Q: What is the target, and where is the site?

A: It is a dehydrogenase from Cellvibrionaceae, possibly just one domain of it. The site is mostly helical, with adjoining loops, and mixes charged, polar and hydrophobic side chains.

Q: The target sequence is MSTQLNHYAETQHRDYHLRLLRDFIQQAQQQPPFIEEDCPEDDLEFLARLEALPRAHQDEDFLYRGQQVLSRVVAAYGHLVPLLHRDLLWYFGGDCLHYMPDEEIAKYQLLDERRHEAIAEGREFSYEHERAKVFGLH

The starting design, a 73-residue minibinder, is PTIKQLLRMLRFVKEDYEERMSDLKPLYEFLREQADEEEKEELDEEYEEIAEELAEEYEEQAEKILKKIKELQ

Computed backbone of the complex, before any changes:
Amino acid sequence: MSTQLNHYAETQHRDYHLRLLRDFIQQAQQQPPFIEEDCPEDDLEFLARLEALPRAHQDEDFLYRGQQVLSRVVAAYGHLVPLLHRDLLWYFGGDCLHYMPDEEIAKYQLLDERRHEAIAEGREFSYEHERAKVFGLH
Amino acid sequence: PTIKQLLRMLRFVKEDYEERMSDLKPLYEFLREQADEEEKEELDEEYEEIAEELAEEYEEQAEKILKKIKELQ
Repeated sequence: MSTQLNHYAETQHRDYHLRLLRDFIQQAQQQPPFIEEDCPEDDLEFLARLEALPRAHQDEDFLYRGQQVLSRVVAAYGHLVPLLHRDLLWYFGGDCLHYMPDEEIAKYQLLDERRHEAIAEGREFSYEHERAKVFGLH
Repeated sequence: PTIKQLLRMLRFVKEDYEERMSDLKPLYEFLREQADEEEKEELDEEYEEIAEELAEEYEEQAEKILKKIKELQ
């Protein structure tokens, strides 16, 4: 019973982040350089990597691939950064954490602790509601 | 946007819908096999609702893109 609940809770958490990622991709497709008729081949190749990322969610290297892709967004496509939900940087972790202040990391750590406590106690966890509490509706 | 870019967007939307459905059905079947009869009814209703929402989202997005393609032809 508790193992089944943990599996379901982790699937909901993954799906939330995949939705954020898909939303980002659809917005990015409509931004320079990707929307431009003469988009450079290197940028098109990167866009293809970004577009393929949600489908890779069951691969063992998914988080690593996401770290590489999102780090490149931040480093090379700064105009897209306002479109990139901060939850994604935390979710993929690794090198993505370089772009997060210590205060922000501490808030995500607290949010993760609350989520895992709720799962262990068999309580429902409203991520959106709990996130608002931790971040103080900033 | 060009027709080529719109077709790229349409391909992404379609492949995304297919992946989301391919994730949903096995999870539903796994949970249903272990559920009692009351839980099965709840799972069936949730599955149908989620599947309908996914299909409606896909159809809406695809129709918008196809309309733009027709406007450029």

How do they meet?

A: Mainly through the binder's first helix. Its Phe12 lies against target Arg22, Ile25, Gln26 and Glu51, while its Arg8, Glu15 and Asp16 form salt bridges with target Glu51, Arg55 and Arg22, respectively. Every structure and every gain, loss or tie here is computed, not measured. Each step alters the incumbent, the best binder so far.

Q: What does p.Gln5Phe + p.Leu27Trp + p.Leu31Ala do?

A: Predicted binding is greatly reduced, with no reliable pose. Binder Gln5 hydrogen-bonds to the target backbone at Phe34, Ile35 and Glu36, which a phenylalanine side chain cannot do. The two leucines rest on target Thr11 and Tyr8, so any of these substitutions could be responsible.

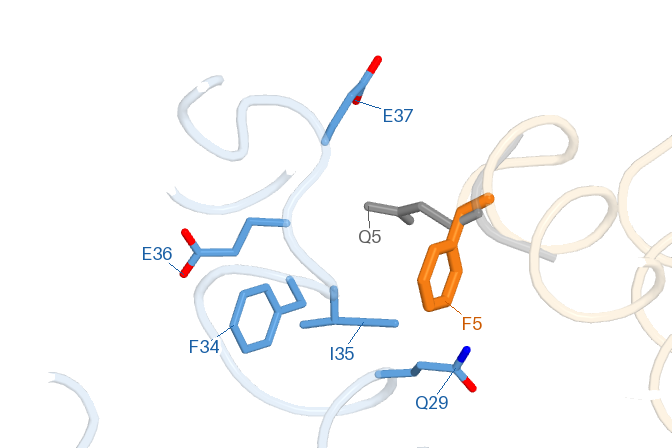
p.Gln5Phe overlaid on the earlier pose near target Phe34, Ile35 and Glu36, with the old side chain gray, the new one orange and target residues blue. Each close-up shows one of several predicted models, with close polar atoms joined by dashes; the text counts only contacts that most of the models share.

Q: And p.Phe12Tyr + p.Glu19Tyr + p.Arg20Lys + p.Gln61Glu?

A: This is predicted to diminish binding sharply, and the placement becomes uncertain. A hydroxyl may fit poorly in Phe12's niche, but the step also alters the binder's hydrogen-bond partners for target His57 and Gln26.

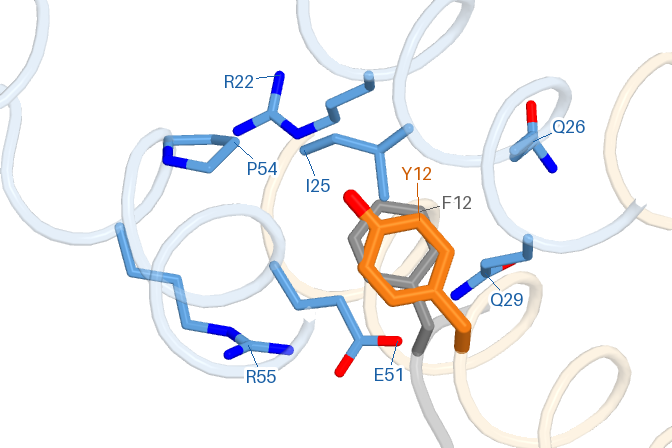
p.Phe12Tyr with target Arg22, Ile25, Gln26 and Glu51.

Q: What about p.Asp16Ser alone?

A: Predicted binding is improved, making this the incumbent. Serine gives up the salt bridge and only grazes target Arg22, and binder Gln61 loses its hydrogen bond to target Gln26. The contacts do not explain the gain.

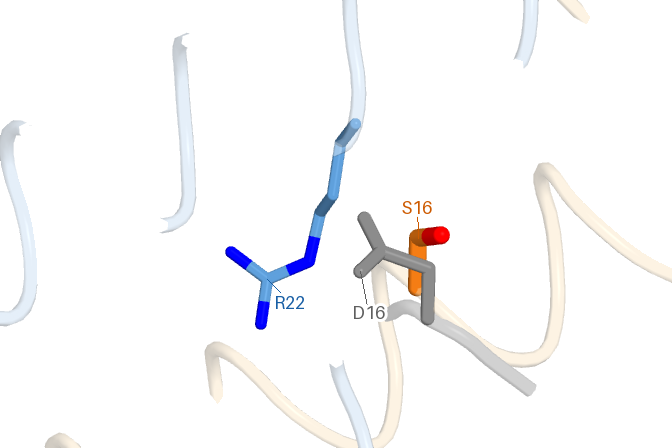
p.Asp16Ser beside target Arg22.

Q: How does p.Glu19Asp + p.Leu31Met fare?

A: The pair is predicted to boost binding and is kept. The shorter acid at binder position 19 trades a hydrogen bond with target His57 for a salt bridge with target Arg55. Met31 rests on target Gln4, whereas leucine rested on Tyr8. The new charge pairing may help, but neither substitution is isolated.

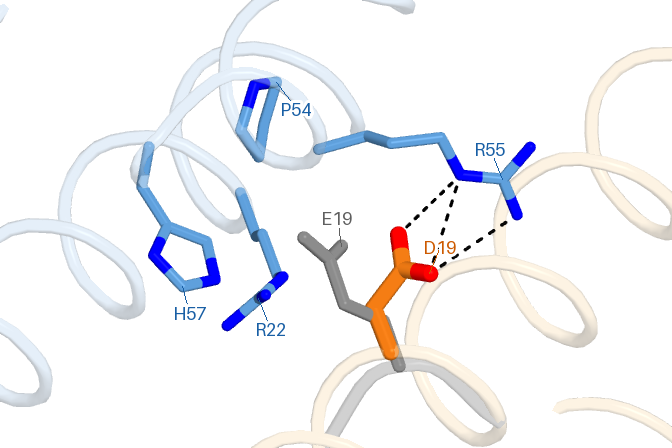
p.Glu19Asp with target Arg55 and His57.

Q: What follows from p.Glu46Leu?

A: Predicted binding is much reduced, and no dependable pose emerges. Glu46, in the binder's second helix, has no stable target contact in this incumbent, so the contacts offer no explanation.

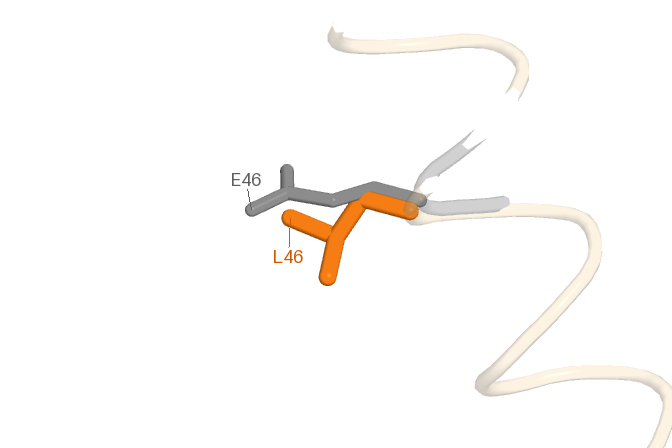
p.Glu46Leu overlaid on the earlier pose, with no target residue close enough to draw.

Q: And p.Met9Gln + p.Leu27Glu + p.Phe30Trp?

A: Predicted binding is improved, and all three carry forward. Binder Gln9 keeps methionine's contact with target Gln29 but not Gln30. Glu27 leaves target Tyr8 and Thr11 to hydrogen-bond with His7, and Trp30 only brushes target Gln4 and His7, where phenylalanine packed. Polar side chains may suit these polar neighbours, though the credit cannot be divided.

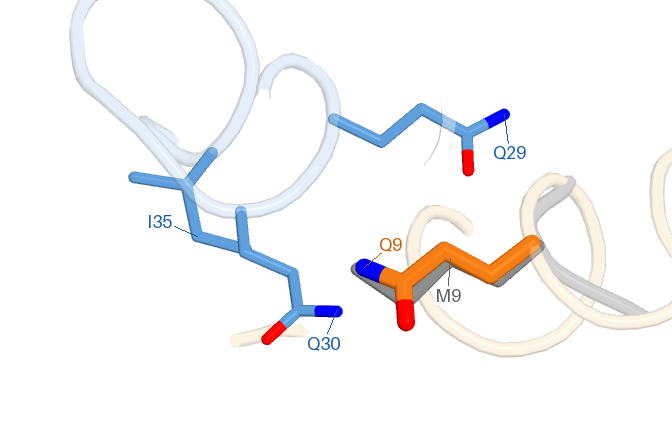
p.Met9Gln with target Gln29, Gln30 and Ile35.

Q: What does p.Thr2His + p.Glu27Leu do?

A: Predicted binding is essentially unchanged, so the incumbent stays. Histidine lies against target Glu37 as threonine did. Leu27 exchanges the hydrogen bond to target His7 for packing on Tyr8 and Thr11, and binder Gln5 loses some backbone bonds. Position 27 seems able to work either way.

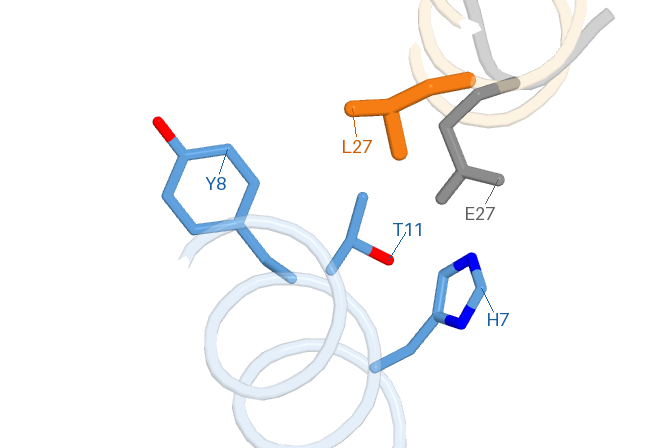
p.Glu27Leu with target His7, Tyr8 and Thr11.

Q: What of p.Phe12Trp + p.Glu15Asp + p.Lys68Asn?

A: Together they are predicted to diminish binding greatly. Trp12 keeps phenylalanine's neighbours and adds a hydrogen bond to the backbone of target Glu51. However, binder Asp15 loses the salt bridge to target Arg55, Asn68 loses a faint touch on target Gln30, and binder Glu57 comes near the like-charged target Asp23. Extra hydrogen bonds do not guarantee a better prediction.

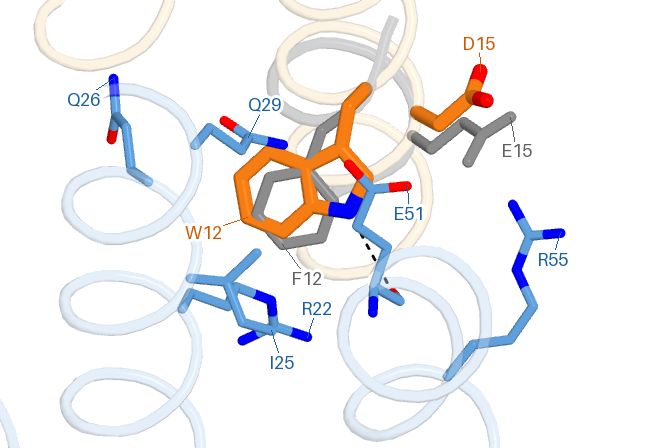
p.Phe12Trp and p.Glu15Asp with target Arg22, Ile25, Glu51 and Arg55.

Q: And p.Asp19Glu + p.Arg20Lys + p.Glu27Arg + p.Glu46Leu?

A: Predicted binding is reduced. Binder Glu19 forms its salt bridge with target Arg22 instead of Arg55, and Lys20 keeps a positive charge beside that same Arg22. Arg27 drops the bond to target His7 and pairs with target Asp15, but sits near target Arg14. Leu46 makes no lasting contact. Repulsion and the altered pairing are both plausible costs.

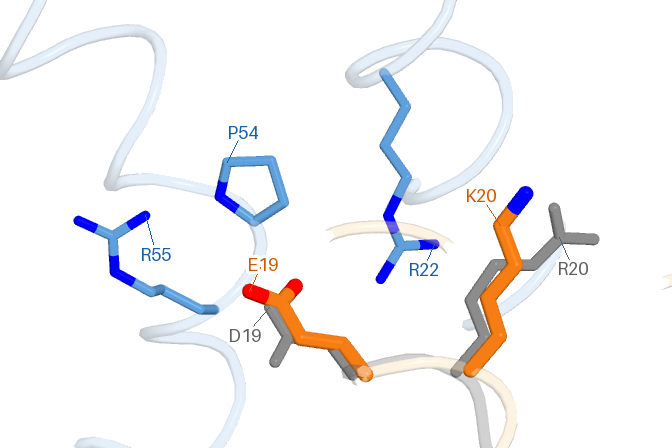
p.Asp19Glu and p.Arg20Lys with target Arg22 and Arg55.

Q: How about p.Arg8His + p.Phe12Gln?

A: Predicted binding is heavily reduced, leaving no trustworthy pose. Binder Arg8 lies on target Leu47 and pairs with Glu51, a role that the shorter, mostly neutral histidine probably cannot fill. Glutamine also removes the aromatic ring from position 12, so either loss could matter.

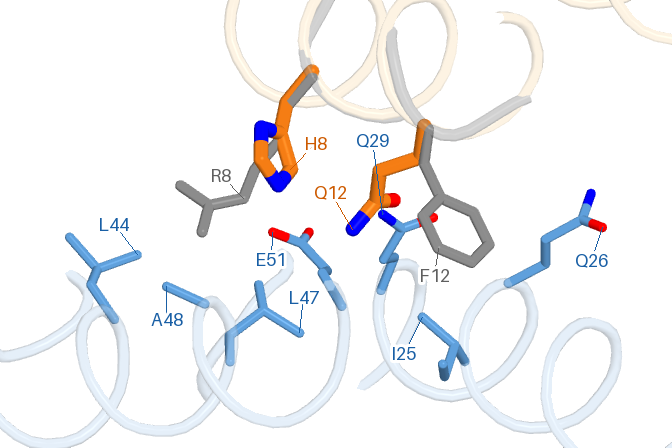
p.Phe12Gln and p.Arg8His overlaid on the earlier pose near target Ile25, Leu47 and Glu51.

Q: What does p.Glu46Leu do on the present incumbent?

A: Predicted binding is about unchanged, and it is not kept. Glutamate skims target Tyr8, and leucine has no stable contact. The same substitution was very costly earlier, so its predicted effect seems to depend on the surrounding sequence.

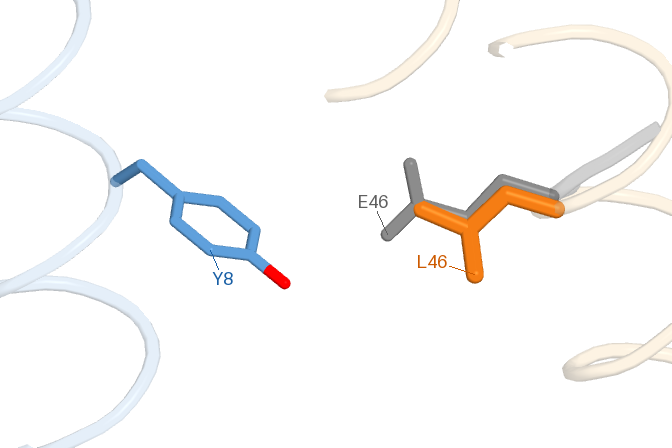
p.Glu46Leu near target Tyr8.

Q: And p.Glu15Ala + p.Gln34His?

A: The pair leaves predicted binding much the same and is set aside. Alanine forfeits the salt bridge to target Arg55, while histidine, like glutamine, hardly reaches target Gln4. Binder Glu27 and Met31 gain packing on target Thr11 and Tyr8. That bridge appears dispensable here, perhaps because binder Asp19 also pairs with Arg55.

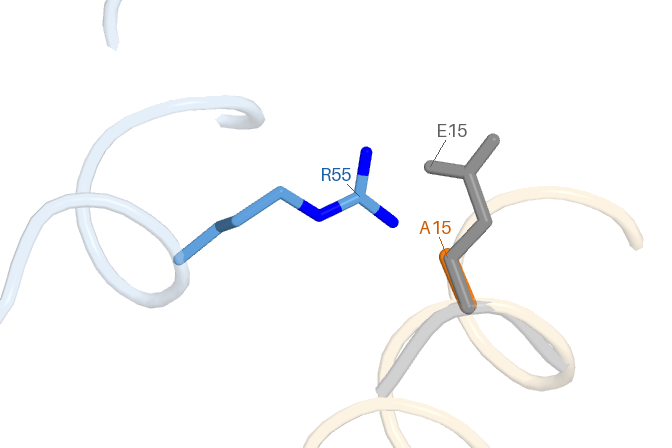
p.Glu15Ala beside target Arg55.

Q: What happens with p.Glu15Asp + p.Ile50Lys?

A: A large reduction in binding is predicted. Binder Asp15 retains the bridge to target Arg55, though binder Gln5 loses its bond to the backbone of target Glu36. Position 50 has no steady target contact with either residue. Lysine might disturb packing between the binder's helices, or aspartate, a poor helix former, might weaken the first helix.

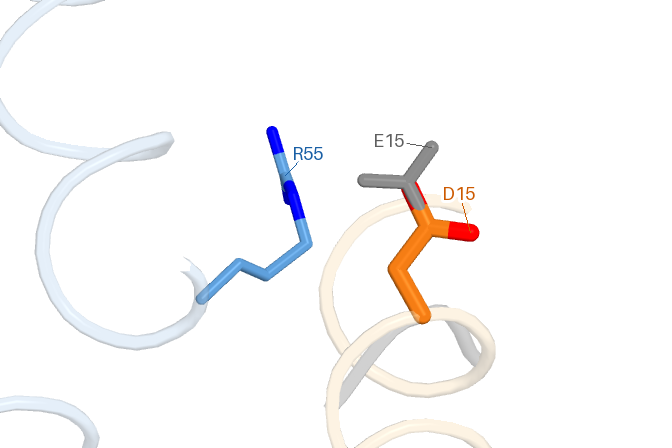
p.Glu15Asp beside target Arg55.

Q: And p.Arg20Gln + p.Gln34Asn?

A: Predicted binding is roughly unchanged, and the incumbent stands. Binder Gln20 still lies against target Arg22, now without a like charge, and Asn34 remains marginal at target Gln4. Binder Gln5 loses its bond to the backbone of target Phe34. Relieving the repulsion brings no net gain in this pair.

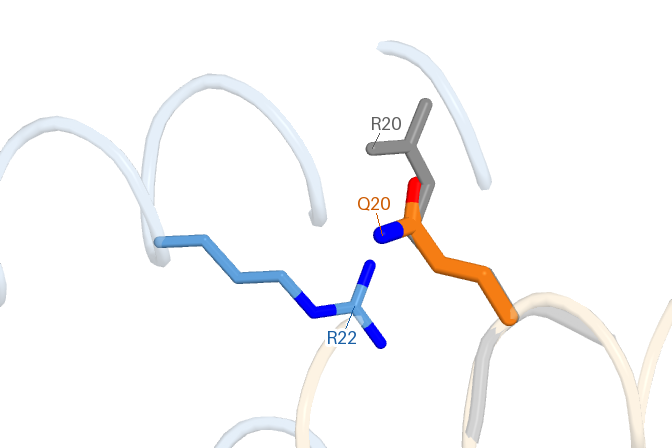
p.Arg20Gln beside target Arg22.

Q: What about p.Arg20Gln + p.Pro26Glu + p.Tyr28Ala + p.Glu71Ala?

A: These are predicted to boost binding, and they form the new incumbent. Gln20 again removes the like charge, and binder Glu26 gains a hydrogen bond to target Gln58. Positions 28 and 71 make no stable contact before or after. Binder Glu27 now also bonds to target Thr11, and Trp30 packs against target Thr3. Removing a proline may let this stretch of helix settle better, though that substitution is not isolated.

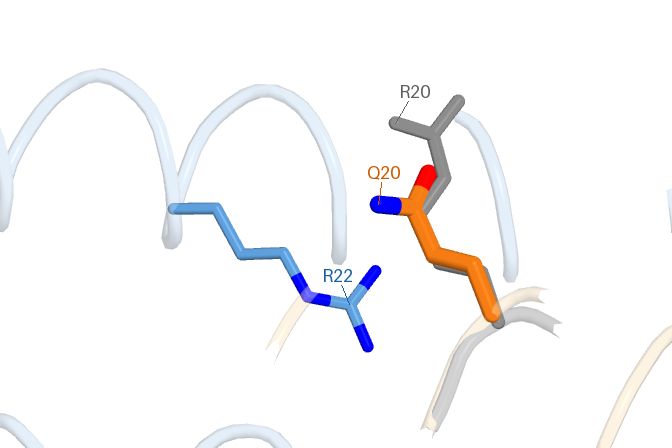
p.Arg20Gln with target Arg22.

Q: How does p.Phe12Tyr + p.Glu27Arg + p.Gln61Ile fare?

A: Predicted binding is severely reduced, with no credible pose. Tyrosine alters the ring lying among target Arg22, Ile25, Gln26, Gln29 and Glu51. Arginine replaces the acid bonded to target His7 and Thr11, while Gln61 has only a faint contact with target Gln26 to lose. Both Tyr12 and Arg27 appeared in earlier setbacks, so either is suspect.

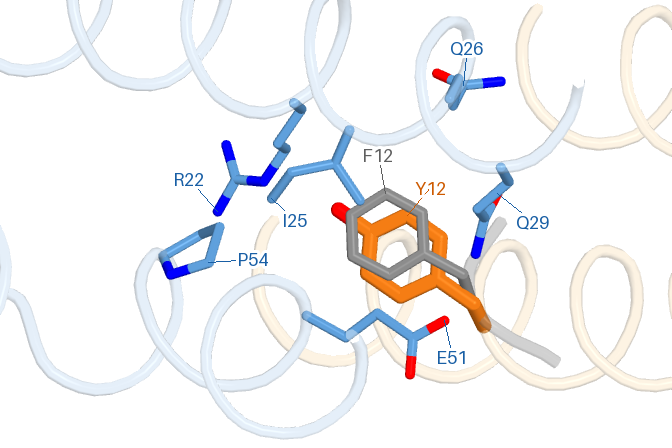
p.Phe12Tyr overlaid on the earlier pose near target Arg22, Ile25, Gln26 and Glu51.

Q: And p.Ser16Asn + p.Glu26Leu + p.Ala35Lys?

A: The combination is predicted to diminish binding. Binder Asn16 packs against target Arg22 more than serine does, and Lys35 adds a hydrogen bond to target Gln4. But Leu26 cannot bond to target Gln58, which binder Asp23 takes over. Binder Asp19 also loses its bridge to target Arg55, and Glu27 its bond to target Thr11. These losses may outweigh the additions.

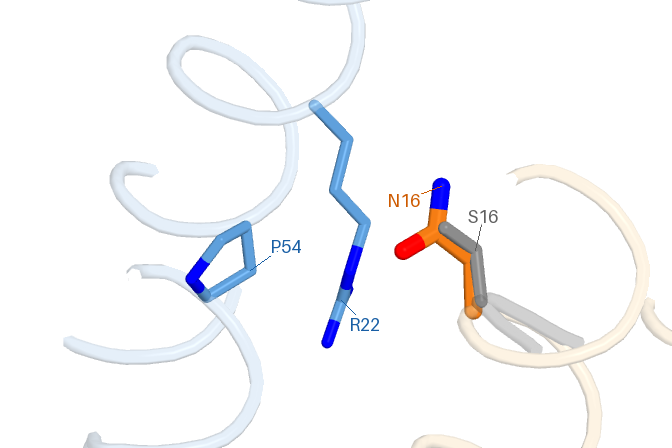
p.Ser16Asn with target Arg22 and Pro54.

Q: What does p.Glu15Pro + p.Asp23Glu + p.Lys68Ile do?

A: Predicted binding is greatly reduced, and the binder adopts a different pose. Pro15 meets target Leu97 instead of pairing with Arg55, Glu23 loses aspartate's hydrogen bond to target His57, and position 68 stays out of steady contact. Proline may distort the main binding helix.

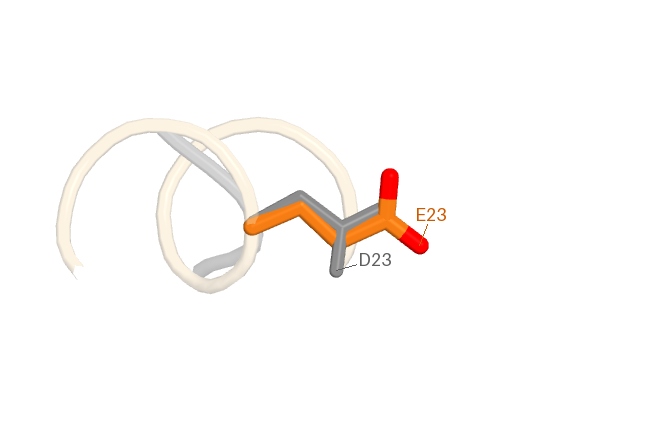
p.Asp23Glu with the old binder overlaid on the new pose and no target residue close enough to draw.

Q: Which design is best overall?

A: The incumbent formed by p.Arg20Gln + p.Pro26Glu + p.Tyr28Ala + p.Glu71Ala, which also carries p.Met9Gln + p.Asp16Ser + p.Glu19Asp + p.Leu27Glu + p.Phe30Trp + p.Leu31Met. Its predicted binding is greatly improved over the start, and its interface is modelled with confidence.

Its sequence is PTIKQLLRQLRFVKESYEDQMSDLKEEAEWMREQADEEEKEELDEEYEEIAEELAEEYEEQAEKILKKIKALQ

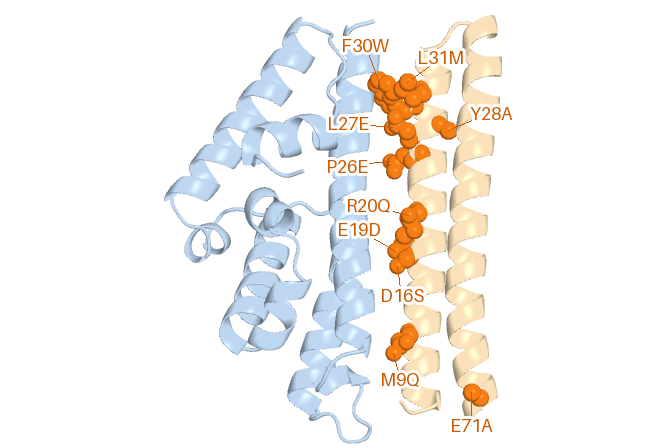
The final complex, with the target pale blue, the binder pale orange and side chains that differ from the start as orange spheres.

Q: What does this target want from a binder?

A: The predictions favor one long helix with Gln5 bonding to the target backbone around Ile35, Arg8 pairing with target Glu51, and Phe12 resting by target Ile25. Every step replacing one of these fares much worse, though always alongside other substitutions.

Further along the binder, they favor a small serine at 16, aspartate at 19 for target Arg55, and aspartate at 23 for target His57. The best design also has neutral Gln20 beside target Arg22, glutamates at 26 and 27 bonding to target Gln58, His7 and Thr11, and Trp30 and Met31 packed around target Gln4.

Binder positions 2 and 34 appear tolerant, and leucine can serve at 27. The predictions argue against aspartate or proline at 15, arginine at 27 and lysine at 50, although each is seen only in combination.